Designing a nanobody against a Pinctada imbricata recombinase domain-containing protein

Much of this site on the recombinase domain-containing protein from Pinctada imbricata consists of loops rich in glycine and charged residues, flanked by strands and helices. Such a surface interacts well with water, so a binder has to compensate for each polar group it buries. All structures here were predicted, and every effect comes from a model's rating of the interface rather than from an experiment.

Target sequence: MRDNLMFYNIPEEHDENCSELIGTFMERNLKIPGAKDGVKIERAHRIGKRRRGGHRPIVAKFHSFQDREKVRSASKQLEGTDYGIGQQFPKAVQERRRILIDVMKRERARGKTCTLTVDRLYVNNELYAGPEVTWGKRQQ

Starting nanobody: QVQLVESGGGLVQAEGSLRLSCLVSGDDFEYYTLGWYRQAPGKQREFVARIFLDDNTNYADSVRGRFTISKDNSKKTLYLQMGSLQPEDTAVYYCRLFPRDGYWGQGTQVTVSS

Folding the sequences together gives this model.
Amino acid sequence: MRDNLMFYNIPEEHDENCSELIGTFMERNLKIPGAKDGVKIERAHRIGKRRRGGHRPIVAKFHSFQDREKVRSASKQLEGTDYGIGQQFPKAVQERRRILIDVMKRERARGKTCTLTVDRLYVNNELYAGPEVTWGKRQQ
Amino acid sequence: QVQLVESGGGLVQAEGSLRLSCLVSGDDFEYYTLGWYRQAPGKQREFVARIFLDDNTNYADSVRGRFTISKDNSKKTLYLQMGSLQPEDTAVYYCRLFPRDGYWGQGTQVTVSS
């Protein structure tokens, strides 16, 4: 999964080729010159069931971690657009992140600065070690 | 079809906090990308924060570290927790649902006094 990125809100097209869509997206929307030929995608596909109300995210596996990071770091180009790029997290990490997001919401309501990095939450620049990360959610 | 109702705006002093809510009517809430946008007087509407269907988030640089976007699928509600508010955060805040052609709420006014 470290070689994967998630791409959000790229419109679904009839008979689409996800690798080509990601190639065009990297050049046109991420402003990475020559990305279609210079950034190798091993595979790309939609995740989840097709639904009327949404565009399924595309997961793309990059041949090179360096290229994956080059693309990820270009995500600032998407600010103000409807598109997004995110890390693909294992299911267990996703569940831990959901718990920590609730904690982050609570602590920010108390006026604290919070940063969530993968599955670690920092509150006022200190690693959060409260009950939610040790025992509380598994018992309930 | 789909209705978006924002609430939680108001007048707050600088460094204060507010929580905005957006109730979304309609099916498929958990499959949409949801976001907050804001428009200050005389300015164009600008992106604030976005949450995707798998809970990944994006933030504008101007609010990163101060605001938290979240959602509750069971309540069909989008939230924006705003902390460390400054006068430049004064705006009408809109929730938006994608990709249903940019459905917007009516907006809720946030005013931050110095």
């Amino acid at each position: 999964m470290r070689d994967n990125l998630m791409f959000y809100n790229i419109p679904e097209e009839h008979d689409e080729n996800c690798s080509e869509l990601i190639g065009t997206f990297m050049e046109r929307n991420l402003k990475i010159p020559g990305a279609k030929d210079g950034v190798k995608i091993e595979r790309a596909h939609r995740i989840g069931k097709r639904r009327r109300g949404g565009h399924r995210p595309i997961v793309a596996k990059f041949h090179s971690f360096q290229d994956r990071e080059k693309v990820r770091s270009a995500s600032k180009q998407l600010e103000g657009t409807d598109y997004g790029i995110g890390q693909q997290f294992p299911k267990a990490v996703q569940e831990r992140r959901r718990i920590l997001i609730d904690v982050m919401k609570r602590e920010r309501a108390r006026g604290k600065t919070c940063t969530l990095t993968v599955d670690r939450l920092y509150v006022n620049n200190e690693l959060y070690a409260g009950p939610e990360v040790t025992w509380g959610k598994r018992q309930q | 079809q789909v209705q978006l109702v924002e609430s939680g705006g108001g007048l707050v002093q600088a460094e204060g906090s507010l929580r905005l809510s957006c109730l979304v009517s309609g099916d498929d809430f958990e499959y949409y990308t949801l976001g907050w946008y804001r428009q200050a007087p005389g300015k164009q509407r600008e992106f604030v924060a976005r949450i995707f269907l798998d809970d990944n988030t994006n933030y504008a640089d101007s609010v990163r570290g101060r605001f938290t976007i979240s959602k509750d699928n069971s309540k069909k509600t989008l939230y924006l927790q705003m902390g460390s508010l400054q006068p430049e955060d004064t705006a009408v805040y809109y929730c938006r649902l994608f990709p249903r052609d940019g459905y917007w709420g009516q907006g809720t006014q946030v005013t931050v006094s110095s």

Numbering is sequential along each chain and follows no antibody scheme. Substitutions are always in the nanobody, and "the parent" means the best design at that point.

1. Arg50Lys changed a CDR2 arginine that formed a salt bridge with target Asp82 and a hydrogen bond to the Thr81 backbone. Predicted affinity was higher, and this mutant became the parent. Lys50 gave up the salt bridge but bonded to the backbone of target Thr81 and Tyr83. Its compact ammonium group probably fitted among the loop's carbonyls better than a broad, flat guanidinium.

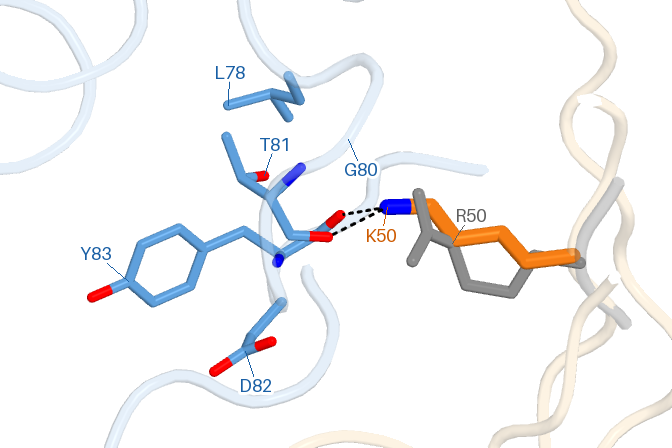
Arg50Lys beside target Thr81, Asp82 and Tyr83, with the old side chain gray, the new one orange and target residues blue. Each close-up shows one of several predicted models, with close polar atoms joined by dashes; the text follows the consensus of the predictions, so the two can differ.

2. Phe52Val+Leu53Trp altered neighbouring CDR2 residues: Phe52 lay against target Tyr8 and Gly84, and Leu53 against target Tyr8 and Pro57. The modelled interface deteriorated. Trp53 reached target Arg51 and Asn9, but Val52 lost target Gly84, the pose shifted, and binder Asp54 let go of target Tyr8. Moving bulk along the loop may have unseated it, though neither substitution was tested alone.

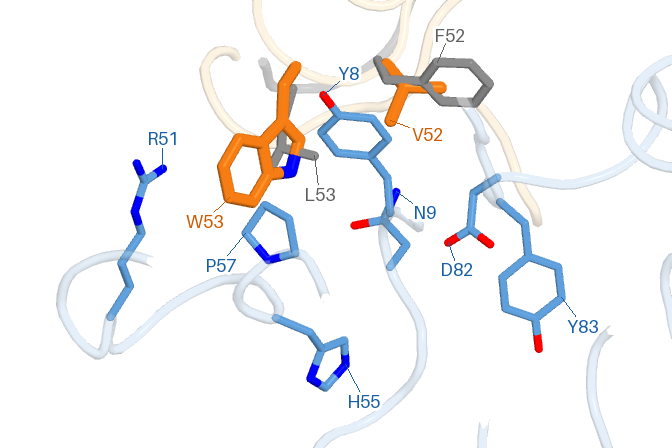
Phe52Val+Leu53Trp near target Tyr8, Asn9, Arg51 and Pro57, with the old binder superposed on the new pose.

3. Lys50Gly+Asp54Glu replaced the lysine bonded to the target backbone and an aspartate that contacted and hydrogen-bonded to target Tyr8. Predicted affinity was far lower, and the nanobody could not be placed reliably. Losing the lysine's bonds is a plausible cause, but the longer acid could also have contributed.

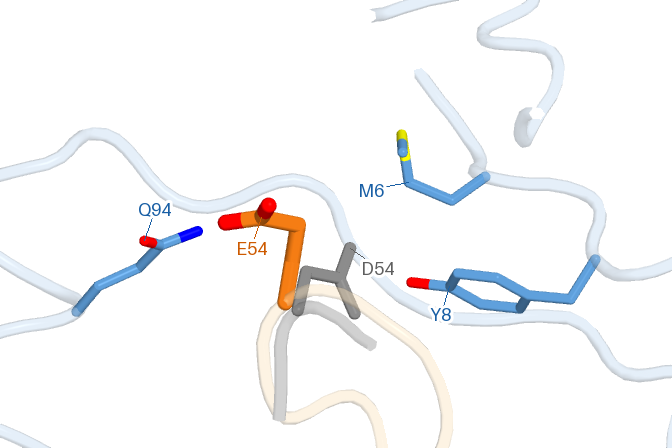
Asp54Glu near target Met6, Tyr8 and Gln94, with the mutant superposed on the parent's pose.

4. Asp55Gly removed a CDR2 carboxylate paired with Arg98 on a target helix. This was expected to reduce affinity greatly. Gly55 made no lasting contact, and the backbone of binder Phe67 lost its bond to target Arg108. The salt bridge probably helped hold the nanobody against this helix, although glycine's flexibility may also have mattered.

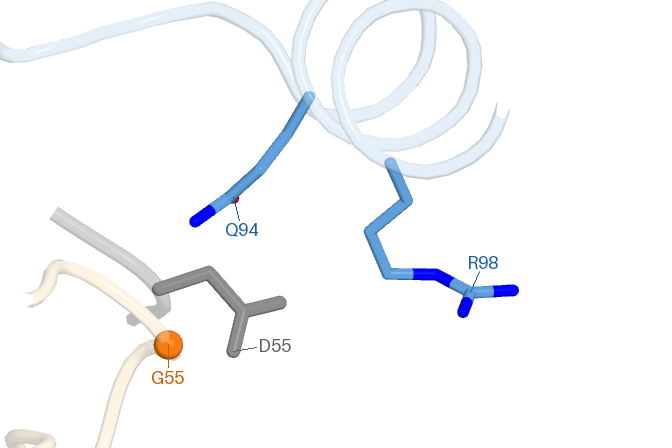
Asp55Gly with target Gln94 and Arg98.

5. Phe52Asp put an acid in place of the ring resting on target Tyr8 and Gly84. The modelled interface deteriorated sharply, leaving no dependable pose. Glycine leaves a strand's backbone open for a flat ring to cover, and a small charged group would likely cover it poorly while being costly to bury.

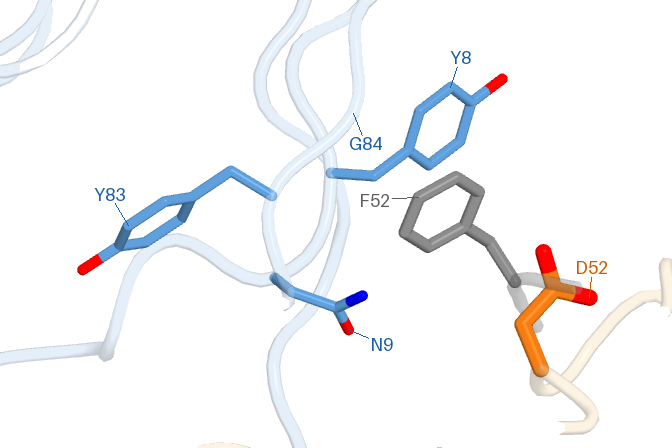
Phe52Asp with target Tyr8, Tyr83 and Gly84.

6. Asn58Gln+Tyr59Asp changed a CDR2 asparagine bonded to the backbone of target Ile85 and a tyrosine that grazed target Glu79. The modelled interface improved, and both substitutions were carried forward. Gln58 bonded to the backbone of target Ser75 and lay against Glu79, while binder Lys50 gained a bond to the backbone of target Leu78. Asp59 remained marginal, so the longer amide's reach is the likelier explanation, though it was not isolated.

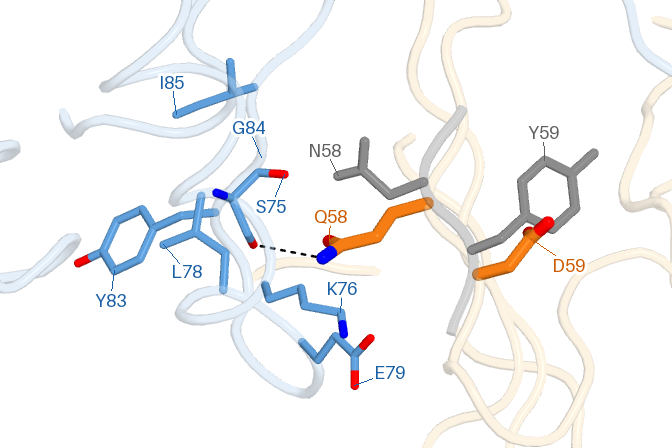
Asn58Gln+Tyr59Asp with target Ser75, Leu78, Glu79 and Ile85.

7. Lys50Arg+Pro99Ser exchanged the lysine, now bonded to target Leu78, Thr81 and Tyr83, and a CDR3 proline touching target Asp82. Predicted affinity was much lower. With no trustworthy pose there were no contacts to interpret. Arginine had already fared worse at position 50, and serine may also have loosened CDR3.

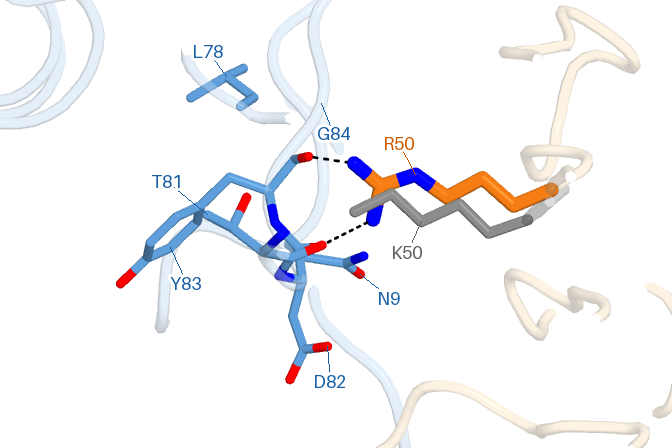
Lys50Arg with target Leu78, Thr81, Asp82 and Tyr83.

8. Lys50Arg+Gln58Asn restored the starting residues in place of that lysine and the glutamine contacting target Ser75 and Glu79. The pair was expected to reduce affinity substantially. Arg50 kept bonds to the backbone of target Leu78 and Thr81 but missed Tyr83, and Asn58 returned to target Ile85. Binder Asp59 was still present, so by itself it could not sustain the earlier gains.

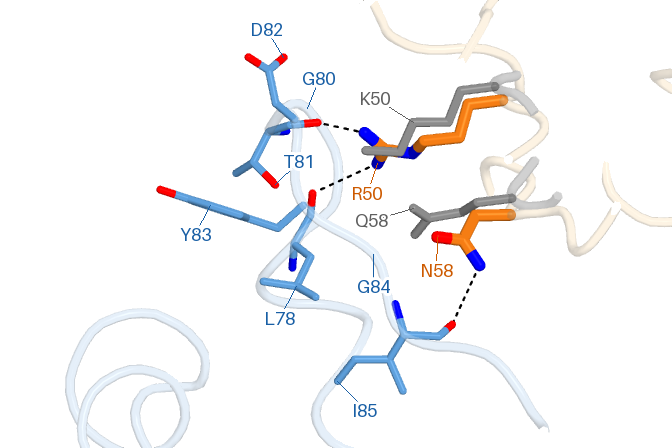
Lys50Arg+Gln58Asn with target Leu78, Thr81, Tyr83 and Ile85.

9. Pro99Ala+Arg100Pro changed CDR3 where the proline met target Asp82 and the arginine brushed target His55. Predicted affinity came out lower. Neither new residue held a consistent contact, although binder Tyr32 now touched target Gly53. Shifting the proline by one position may have bent the loop away from the target.

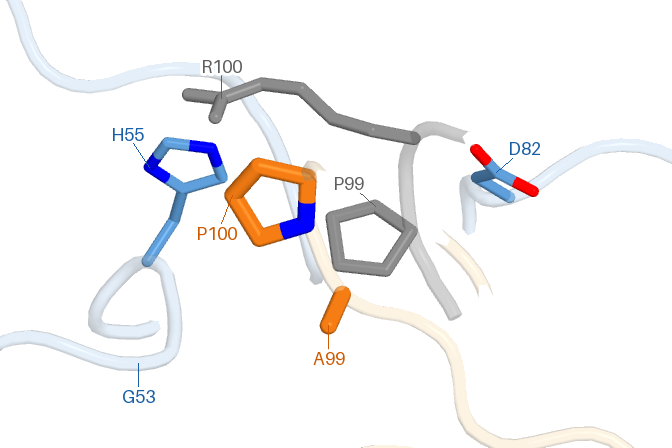
Pro99Ala+Arg100Pro with target Gly53, His55 and Asp82.

10. Asp54Arg reversed the charge of the residue hydrogen-bonded to target Tyr8. The modelled interface deteriorated. Arg54 only skimmed target Met6, Ile47 and Gln94, and binder Leu53 also came off target Tyr8. New framework bonds to the target backbone did not compensate. A short acceptor seems better suited to the tyrosine than a long cation.

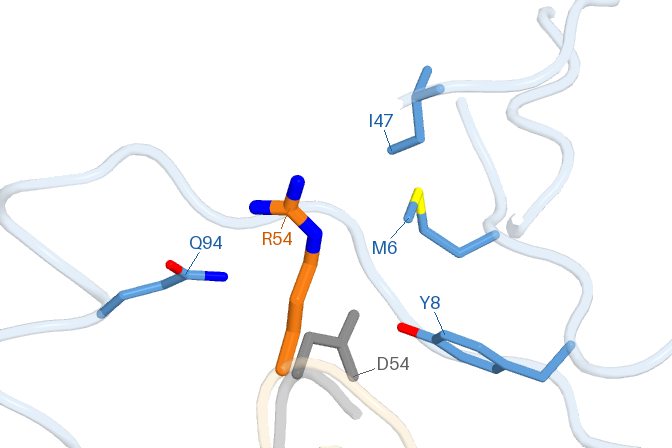
Asp54Arg with target Met6, Tyr8, Ile47 and Gln94.

11. Phe52Trp enlarged the ring that sat against target Tyr8, Tyr83 and Gly84. Predicted affinity was far lower than the parent's. Trp52 kept those partners, but binder Lys50 lost its bond to target Leu78, binder Gln58 its bond to target Ser75, and binder Leu53 its contact with target Tyr8. The indole probably pushed its neighbours out of position.

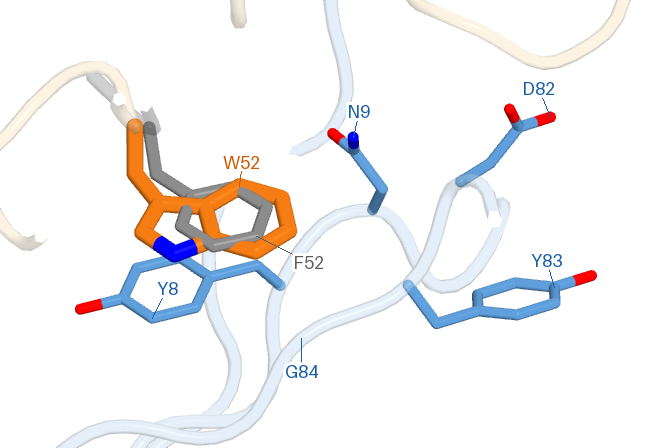
Phe52Trp with target Tyr8, Tyr83 and Gly84.

12. Thr33Ile replaced a CDR1 threonine hydrogen-bonded to target Asn9. The substitution was expected to reduce affinity. Ile33 still lay against the asparagine but made no hydrogen bond, presumably leaving a polar amide covered and without its partner.

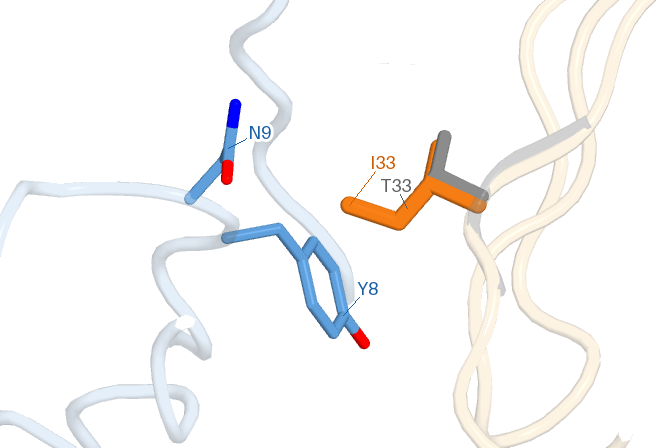
Thr33Ile with target Tyr8 and Asn9.

13. Phe98Tyr added a hydroxyl to the CDR3 ring lying against target Asp82. Predicted affinity was essentially unchanged, and the parent kept Phe98. Tyr98 made the same contact, and its hydroxyl apparently found nothing useful to do.

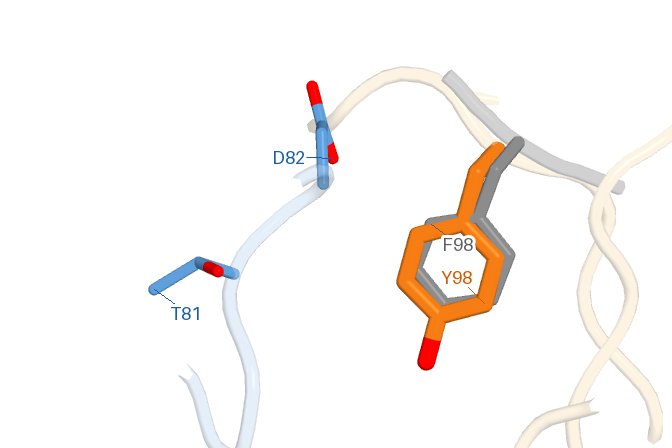
Phe98Tyr with target Thr81 and Asp82.

14. Tyr32Arg replaced a CDR1 tyrosine that had no persistent target contact in the parent. The modelled interface improved, making this mutant the parent. Arg32 lay against target Gly53 and bonded to its backbone, while binder Pro99 gained contact with target Asn9. A long, flexible donor likely suited the exposed carbonyl of this glycine-rich loop.

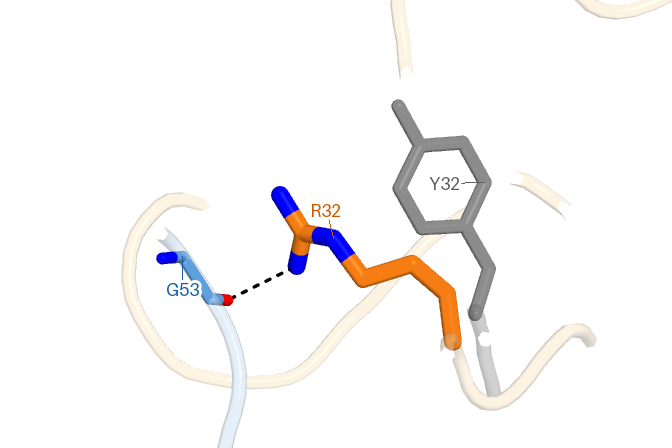
Tyr32Arg with target Gly53.

15. Thr33Asn swapped the hydroxyl bonded to target Asn9 for an amide. This gave lower predicted affinity. Asn33 hardly touched that residue, and binder Leu53 lost contact with target Tyr8. Taken with Thr33Ile, this suggests that neither polarity nor a branched shape was sufficient, and that the hydroxyl's placement mattered.

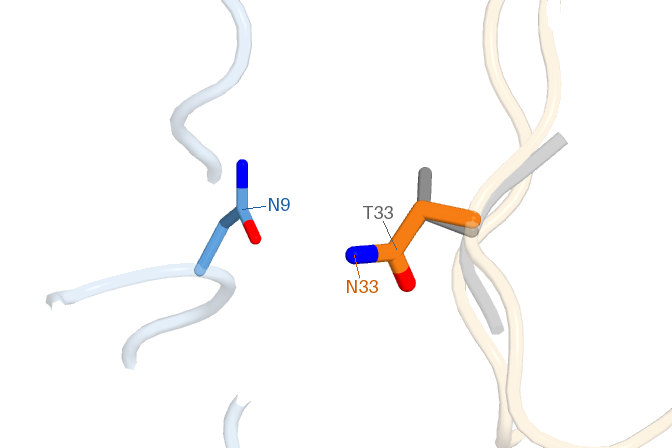
Thr33Asn with target Asn9.

The best design overall was mutant 14, carrying Tyr32Arg+Arg50Lys+Asn58Gln+Tyr59Asp. Its modelled interface was confident, and its predicted affinity was far higher than the starting nanobody's.

Final sequence: QVQLVESGGGLVQAEGSLRLSCLVSGDDFEYRTLGWYRQAPGKQREFVAKIFLDDNTQDADSVRGRFTISKDNSKKTLYLQMGSLQPEDTAVYYCRLFPRDGYWGQGTQVTVSS

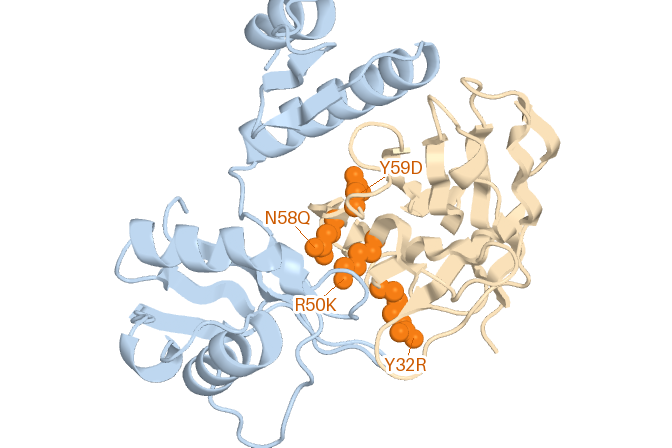
The final complex, with the target pale blue, the nanobody pale orange and side chains that differ from the start as orange spheres.

For this target, the predictions favor hydrogen-bond donors that can reach its exposed backbone: lysine at binder position 50 for target Leu78, Thr81 and Tyr83, arginine at 32 for target Gly53, and probably glutamine at 58 for target Ser75. Around target Tyr8 they favor a closely fitted CDR2, with phenylalanine at 52 and a short acceptor such as aspartate at 54. They also favor aspartate at 55 for target Arg98 and threonine at 33 for target Asn9, while position 98 accepted phenylalanine or tyrosine.

The final model also had binder Asn56 bonded to target Tyr8 and Gln87, binder Arg96 paired with target Asp82, and the framework against target Lys105 and Arg108, but no substitution probed these. The changes to avoid, by these predictions, are a larger ring or an acid at 52, arginine at 50 or 54, glycine at 55, and isoleucine or asparagine at 33. Keeping binder Leu53 and Pro99 also looks prudent, though both were changed only alongside other residues.